Interviewer: The target is SixA, a phosphohistidine phosphatase from Thermithiobacillus. Which part of its surface does this 79-residue minibinder cover?

Target sequence: MELIFMRHGKAEDHALRPSDFERELTEEGRSRTLTVAAGLQQCLGEQKPRIWCSPLVRTRQTAEIVAGVLGGLEIELNEDIPDGHLHRLARGWSALNEDESLLIVGHEPHLSRWIAHLSGVVLPMKPACVAGLIVHPDKPTQGKLRWFAHPDVLGRVGTSTQMA

Starting binder: SDLVLSDKQKQLVREVFREFLKEHKEFMFDKNGKMSEQIQLAIFWPLGFKEKAIRNLFASLADEDGKIPKEVFEAWAKQ

Backbone model:
Amino acid sequence: MELIFMRHGKAEDHALRPSDFERELTEEGRSRTLTVAAGLQQCLGEQKPRIWCSPLVRTRQTAEIVAGVLGGLEIELNEDIPDGHLHRLARGWSALNEDESLLIVGHEPHLSRWIAHLSGVVLPMKPACVAGLIVHPDKPTQGKLRWFAHPDVLGRVGTSTQMA
Amino acid sequence: SDLVLSDKQKQLVREVFREFLKEHKEFMFDKNGKMSEQIQLAIFWPLGFKEKAIRNLFASLADEDGKIPKEVFEAWAKQ
């Protein structure tokens, strides 16, 4: 099964909203998220992932952009993402089929900690970064990092490769 | 072939590497200043290349453990 972690795009400073929950993506954050979503679509090919999303506004906005690019996919809110409950998330995704893919839209420091736990790779996740892991539902914590996408890299060099 | 990158594709790999050096230097190299095979594959996979093609490209740069010293990679990327 492919497990994909995405950090929400760049968000407003804390001082602009009554609470952290309500902080929204900046215009830059939306633009970079759109760039990464297009690259993610190319990495996935014909796959349509399930989308689990932290309920915070900035993660929902990020997931909505990605879901739209990928064909208008449904988004499922999940409190275990902001609460950092990897073992609960892993029990949930162990019920998915091996041929399914799952996108989780969340926050640092949880994402980098989860990637390190699952794959052994220390990978700091900047806003709008995406990491793809291979995991097995019956062995949910024995994954491998397969790929990593950064909006600056994807936007600068494009996402298509011409065959030789 | 699918197993050998063209000169144009190699240049794209150099451009991607230079962008990663600007933003993600800290995770690309281990405590000994070397890039693991896993990181080599992960950062170039989104370009759509086959895993074997990426491995073939870096085989001449890698040391006996399959890792690439930072200085070797940087010199190659400047070409």

Designer: It covers a patch toward the C-terminus: a loop around Pro124 and Lys126, a strand including Leu145 to Phe148, then His150 and a helix carrying Val153 and Arg156. The binder's first helix meets the loop and helix, while its second lies against the strand. All structures and binding effects here are computed estimates, untested by experiment.

Interviewer: What does Ile39→Val do in the binder's second helix?

Designer: Computed binding is essentially unchanged. Ile39 only grazes the target's Val121, and the shorter valine makes no lasting contact, so there seems little to lose. The starting binder remains the current lead.

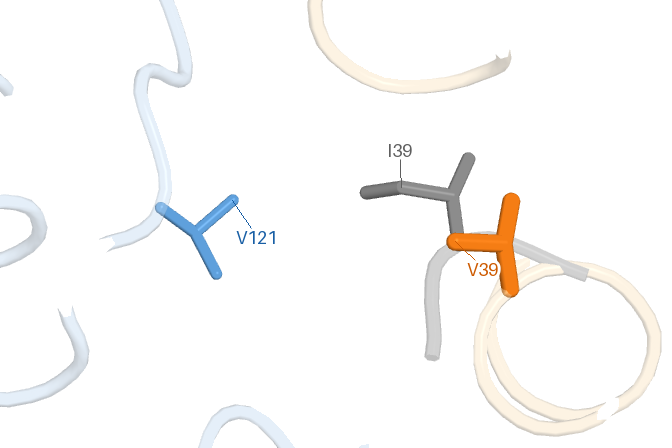
Ile39→Val near the target's Val121, with the old side chain gray, the new one orange and target residues blue. These views use one predicted model apiece and draw its polar contacts as dashes; the text follows the consensus of the predictions, so the two can differ.

Interviewer: And Gln9→Glu with Val16→Leu, in the first helix?

Designer: The predicted loss is large. Gln9 only brushes the target's Met163, whereas Val16 rests against its Val153. The new design has no reliable modeled placement. Leucine may crowd that spot, but this pair cannot separate the substitutions.

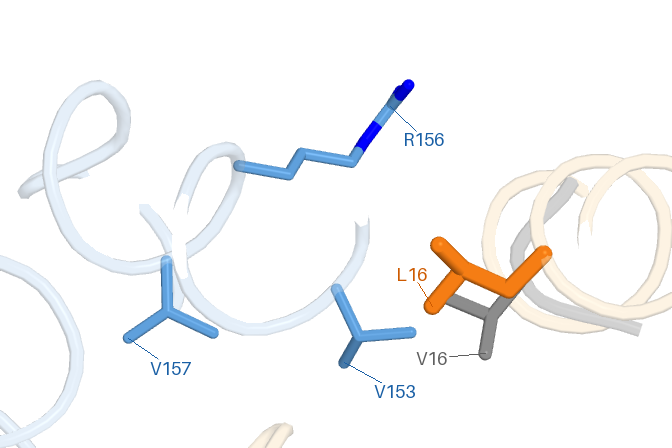
Val16→Leu with the target's Val153, Arg156 and Val157.

Interviewer: What about Glu19→Leu?

Designer: This design is predicted to bind more tightly. Position 19 trades a salt bridge with the target's Arg156 for packing against His150, which also gains a hydrogen bond from the binder's Glu23. Covering that ring plausibly outweighs an exposed charge pair, although the binder's Phe20 loses contact with Val153 and its Phe27 with Pro124. This becomes the current lead.

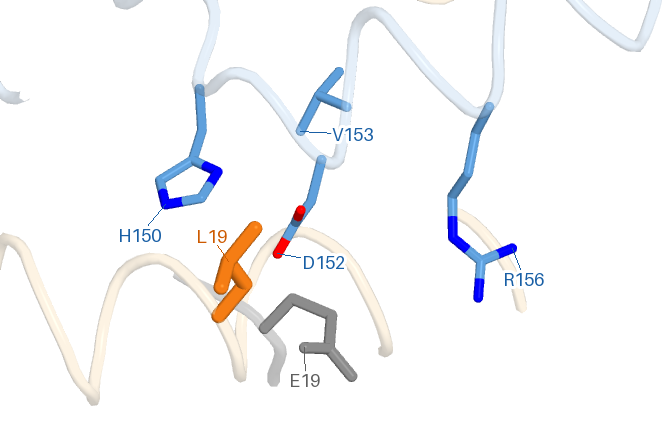
Glu19→Leu with the target's His150, Asp152, Val153 and Arg156.

Interviewer: How does Ala42→Glu fare?

Designer: Computed binding goes down sharply. Ala42 nestles against the target's Leu145 and Trp147, with a backbone-to-backbone hydrogen bond to Phe148. Glutamate leaves the pose uncertain; probably so close an approach cannot accommodate a longer, charged side chain.

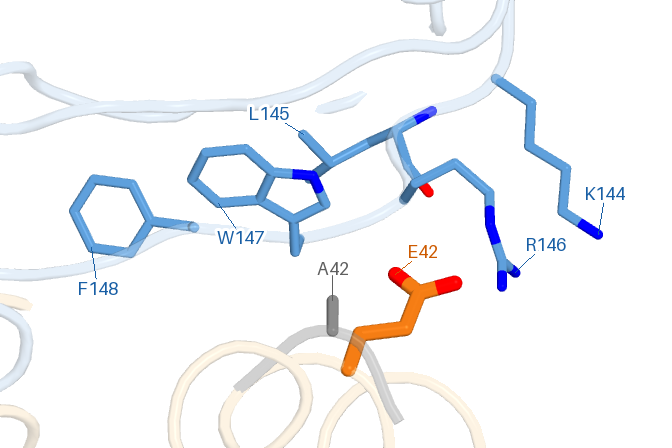
Ala42→Glu beside the target's strand from Lys144 to Phe148.

Interviewer: And Trp45→Phe, a turn further along?

Designer: The predicted effect is neutral. Both rings lie against the target's Arg146 and Trp147, suggesting that the smaller aromatic suffices. The current lead keeps tryptophan.

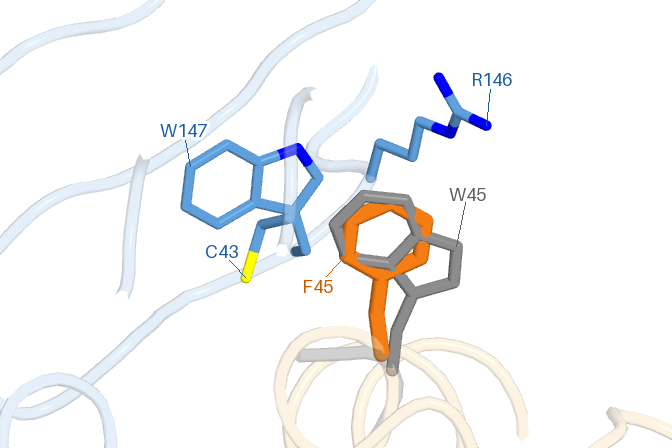
Trp45→Phe with the target's Cys43, Arg146 and Trp147.

Interviewer: What happens with Gln9→Glu alone?

Designer: Predicted binding holds level, and Gln9 stays. Neither side chain keeps contact with the target. That points to Val16→Leu as the cause of the earlier predicted loss, though the background now includes Leu19.

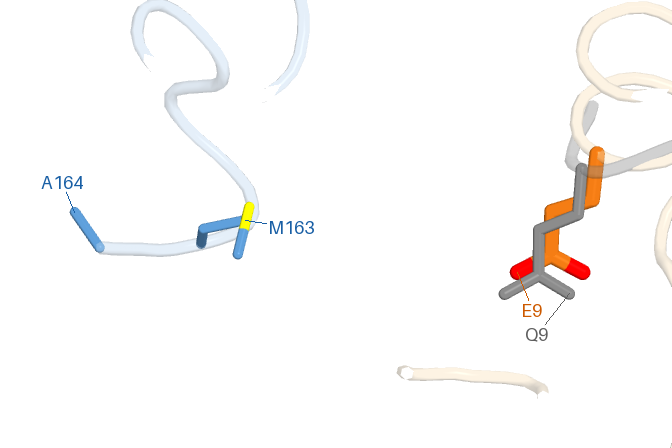
Gln9→Glu with the target's Met163 and Ala164.

Interviewer: What does Glu15→Asp do?

Designer: It makes no appreciable difference to computed binding. Either acid forms a salt bridge with the target's Arg156, whose flexible side chain can presumably adjust to the shorter reach. Glu15 is retained.

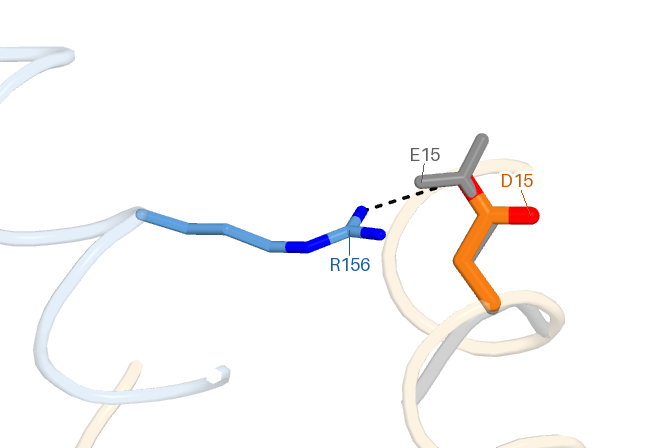
Glu15→Asp with the target's Arg156.

Interviewer: And Pro46→Thr, in the second helix?

Designer: That is predicted to diminish binding. Pro46 sits against the target's Trp147 and Ala149, and with threonine the complex cannot be placed reliably. Proline's compact ring may supply both a nonpolar surface and a useful backbone shape.

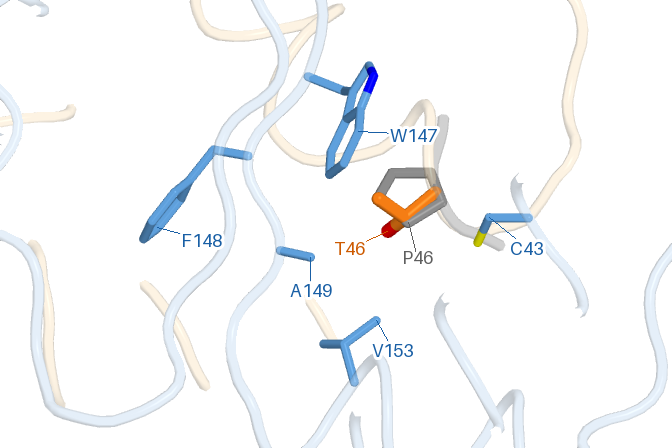
Pro46→Thr with target residues including Trp147, Phe148 and Ala149.

Interviewer: How about Gln38→Ser?

Designer: There is neither a predicted gain nor a loss. In the current lead, Gln38 only skims the target's Val121 and Leu145, so serine apparently sacrifices little by falling out of reach. Glutamine stays.

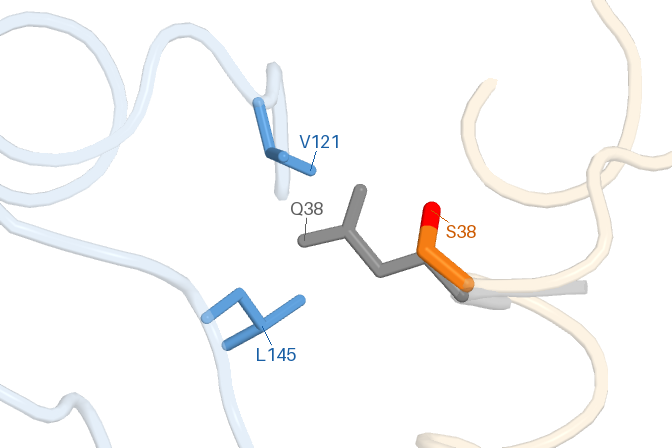
Gln38→Ser with the target's Val121 and Leu145.

Interviewer: What comes of Leu19→Ala together with Phe49→Val?

Designer: The design is predicted to bind more weakly. Alanine hardly reaches the target's His150, which leucine covers. In a binder loop, Phe49 has no stable target contact, and valine just grazes Met163. Lost packing on His150 is a plausible cause, but the loop substitution could also contribute.

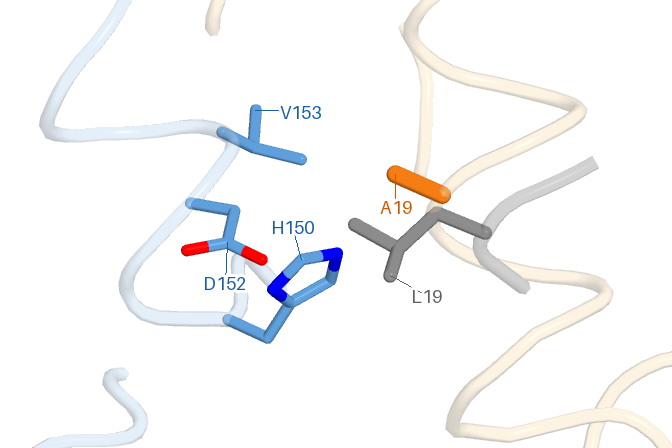
Leu19→Ala with the target's His150, Asp152 and Val153.

Interviewer: And Phe27→Tyr, in the first helix?

Designer: That brings a predicted gain. Phenylalanine lies against the target's Val121, Leu123, Leu145 and Phe148; tyrosine moves onto Val122 and Pro124. The binder's His24 also gains a hydrogen bond to the Pro124 backbone. The added hydroxyl may favor a more exposed position, settling the helix against this loop. This design is now the current lead.

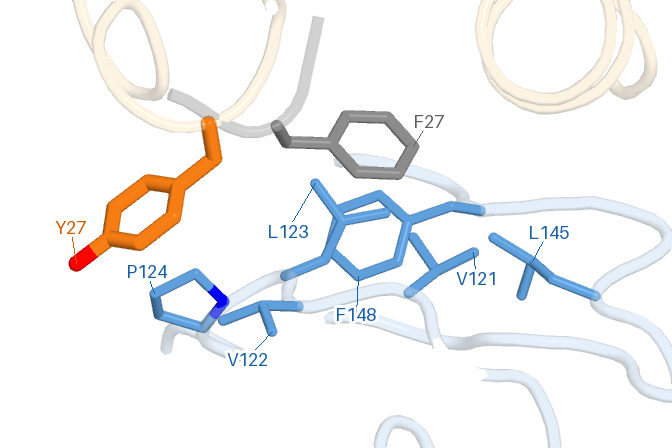
Phe27→Tyr with the target's Val121 to Pro124, Leu145 and Phe148.

Interviewer: What does Leu12→Phe do?

Designer: The predicted effect is strongly negative. Leu12 leans on the target's Arg156, and phenylalanine yields no dependable pose. The rigid ring may fit poorly there or disturb the binder's own packing.

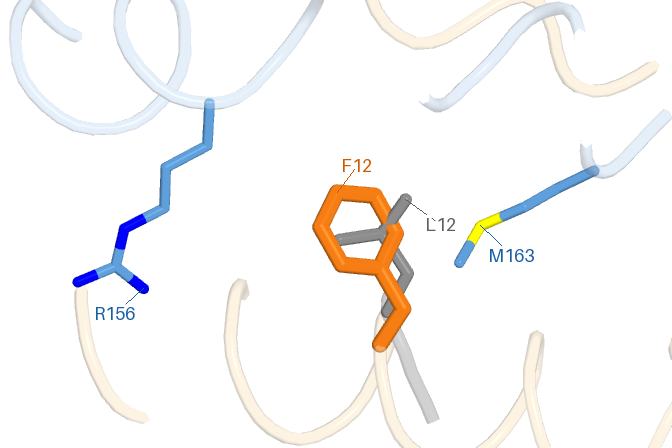
Leu12→Phe with the target's Arg156 and Met163.

Interviewer: And Gln38→Tyr?

Designer: Computed binding goes down. In the current lead, Gln38 now hydrogen-bonds to the backbone of the target's Leu145. Tyrosine replaces that with packing on Val121 and Leu145, while the binder's Leu12 loses contact with Arg156. Since serine was tolerated in the earlier lead, bulk that shifts the binder may matter more than the lost bond.

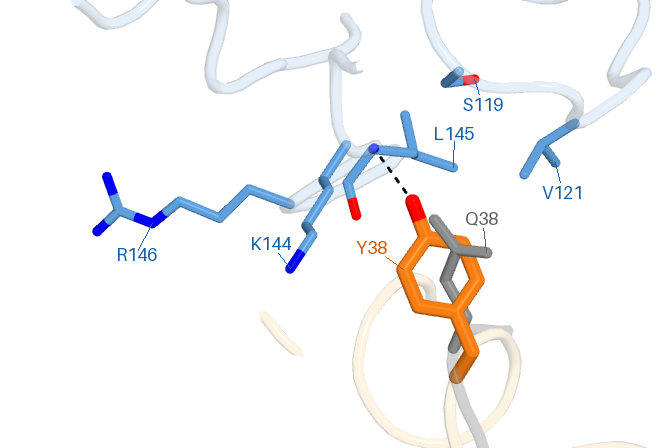
Gln38→Tyr with target residues including Val121, Lys144 and Leu145.

Interviewer: How does Val16→Pro fare?

Designer: It is predicted to bind far more weakly. Valine fits against the target's Val153, while the proline design has no trustworthy placement. Proline lacks the backbone hydrogen that a helix needs, so it probably distorts this stretch.

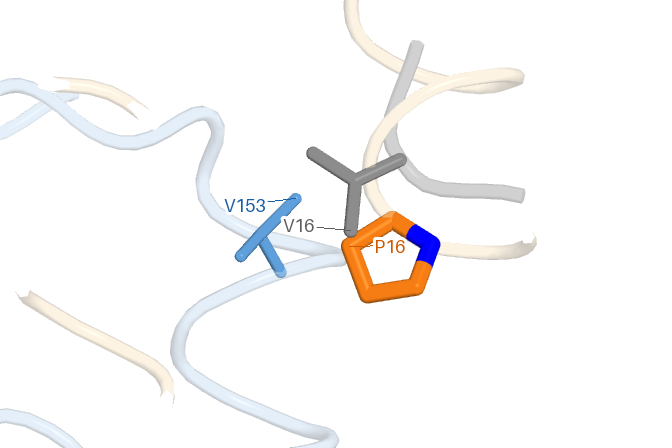
Val16→Pro with the target's Val153.

Interviewer: What about Leu19→Glu with His24→Leu?

Designer: Together they give a predicted loss. Glu19 recovers the salt bridge to the target's Arg156 but gives up His150. Leu24 holds neither histidine's bond to the Pro124 backbone nor its contact with Lys126. The binder's Phe20 shifts from Phe148 and His150 to Val153, and its Leu12 leaves Arg156. Either substitution could contribute, and the current lead stands.

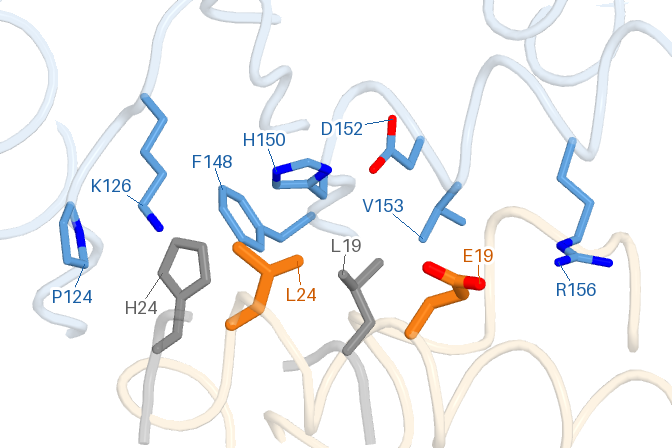
His24→Leu and Leu19→Glu with target residues including Pro124, Lys126, His150 and Arg156.

Interviewer: And His24→Tyr with Phe44→Ala?

Designer: This pair is predicted to boost binding greatly, and both substitutions are carried forward. Tyr24 keeps the hydrogen bond to the target's Pro124 backbone and the contact with Lys126, and adds packing on Pro124 and Phe148. Neither residue at binder position 44 has a lasting target contact. The larger polar ring is the likelier explanation, but an indirect effect of Ala44 cannot be excluded.

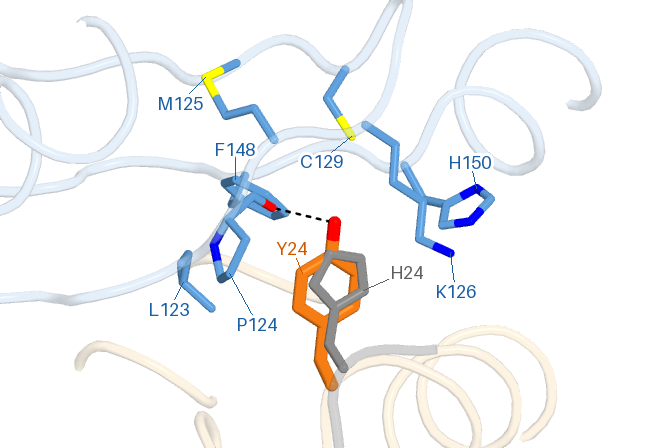
His24→Tyr with target residues including Pro124, Lys126 and Phe148.

Interviewer: Which design is best overall?

Designer: That one, which carries Glu19→Leu, His24→Tyr, Phe27→Tyr and Phe44→Ala. It is predicted to bind far more tightly than the starting binder, with a confidently modeled interface.

Final binder: SDLVLSDKQKQLVREVFRLFLKEYKEYMFDKNGKMSEQIQLAIAWPLGFKEKAIRNLFASLADEDGKIPKEVFEAWAKQ

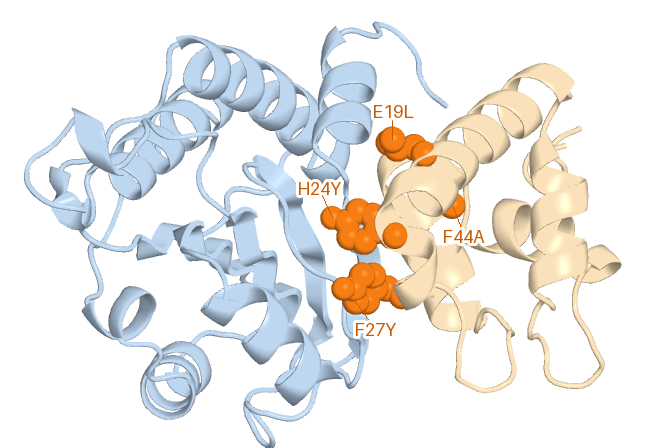
The final complex, with the target pale blue, the binder pale orange and side chains that differ from the start as orange spheres.

Interviewer: So what does this target want from a binder?

Designer: Along the binder's first helix, the predictions favor polar aromatics at 24 and 27 against the target's Pro124 loop, with Tyr24 supported only alongside Ala44. They favor leucine at 19 over the target's His150, valine at 16 against Val153, and leucine at 12. Either acid serves at 15, opposite Arg156. Binder Phe20, packed on Phe148 and His150, and Glu23, paired with Lys126 and His150, also carry the interface, though neither is varied.

Against the target's strand, they favor a small alanine at binder position 42, an aromatic at 45, proline at 46 and a modest polar side chain at 38. Positions 9 and 39 tolerate the conservative substitutions tried. The predictions argue against large rings at 12 or 38, proline and probably leucine at 16, glutamate at 42, and threonine at 46.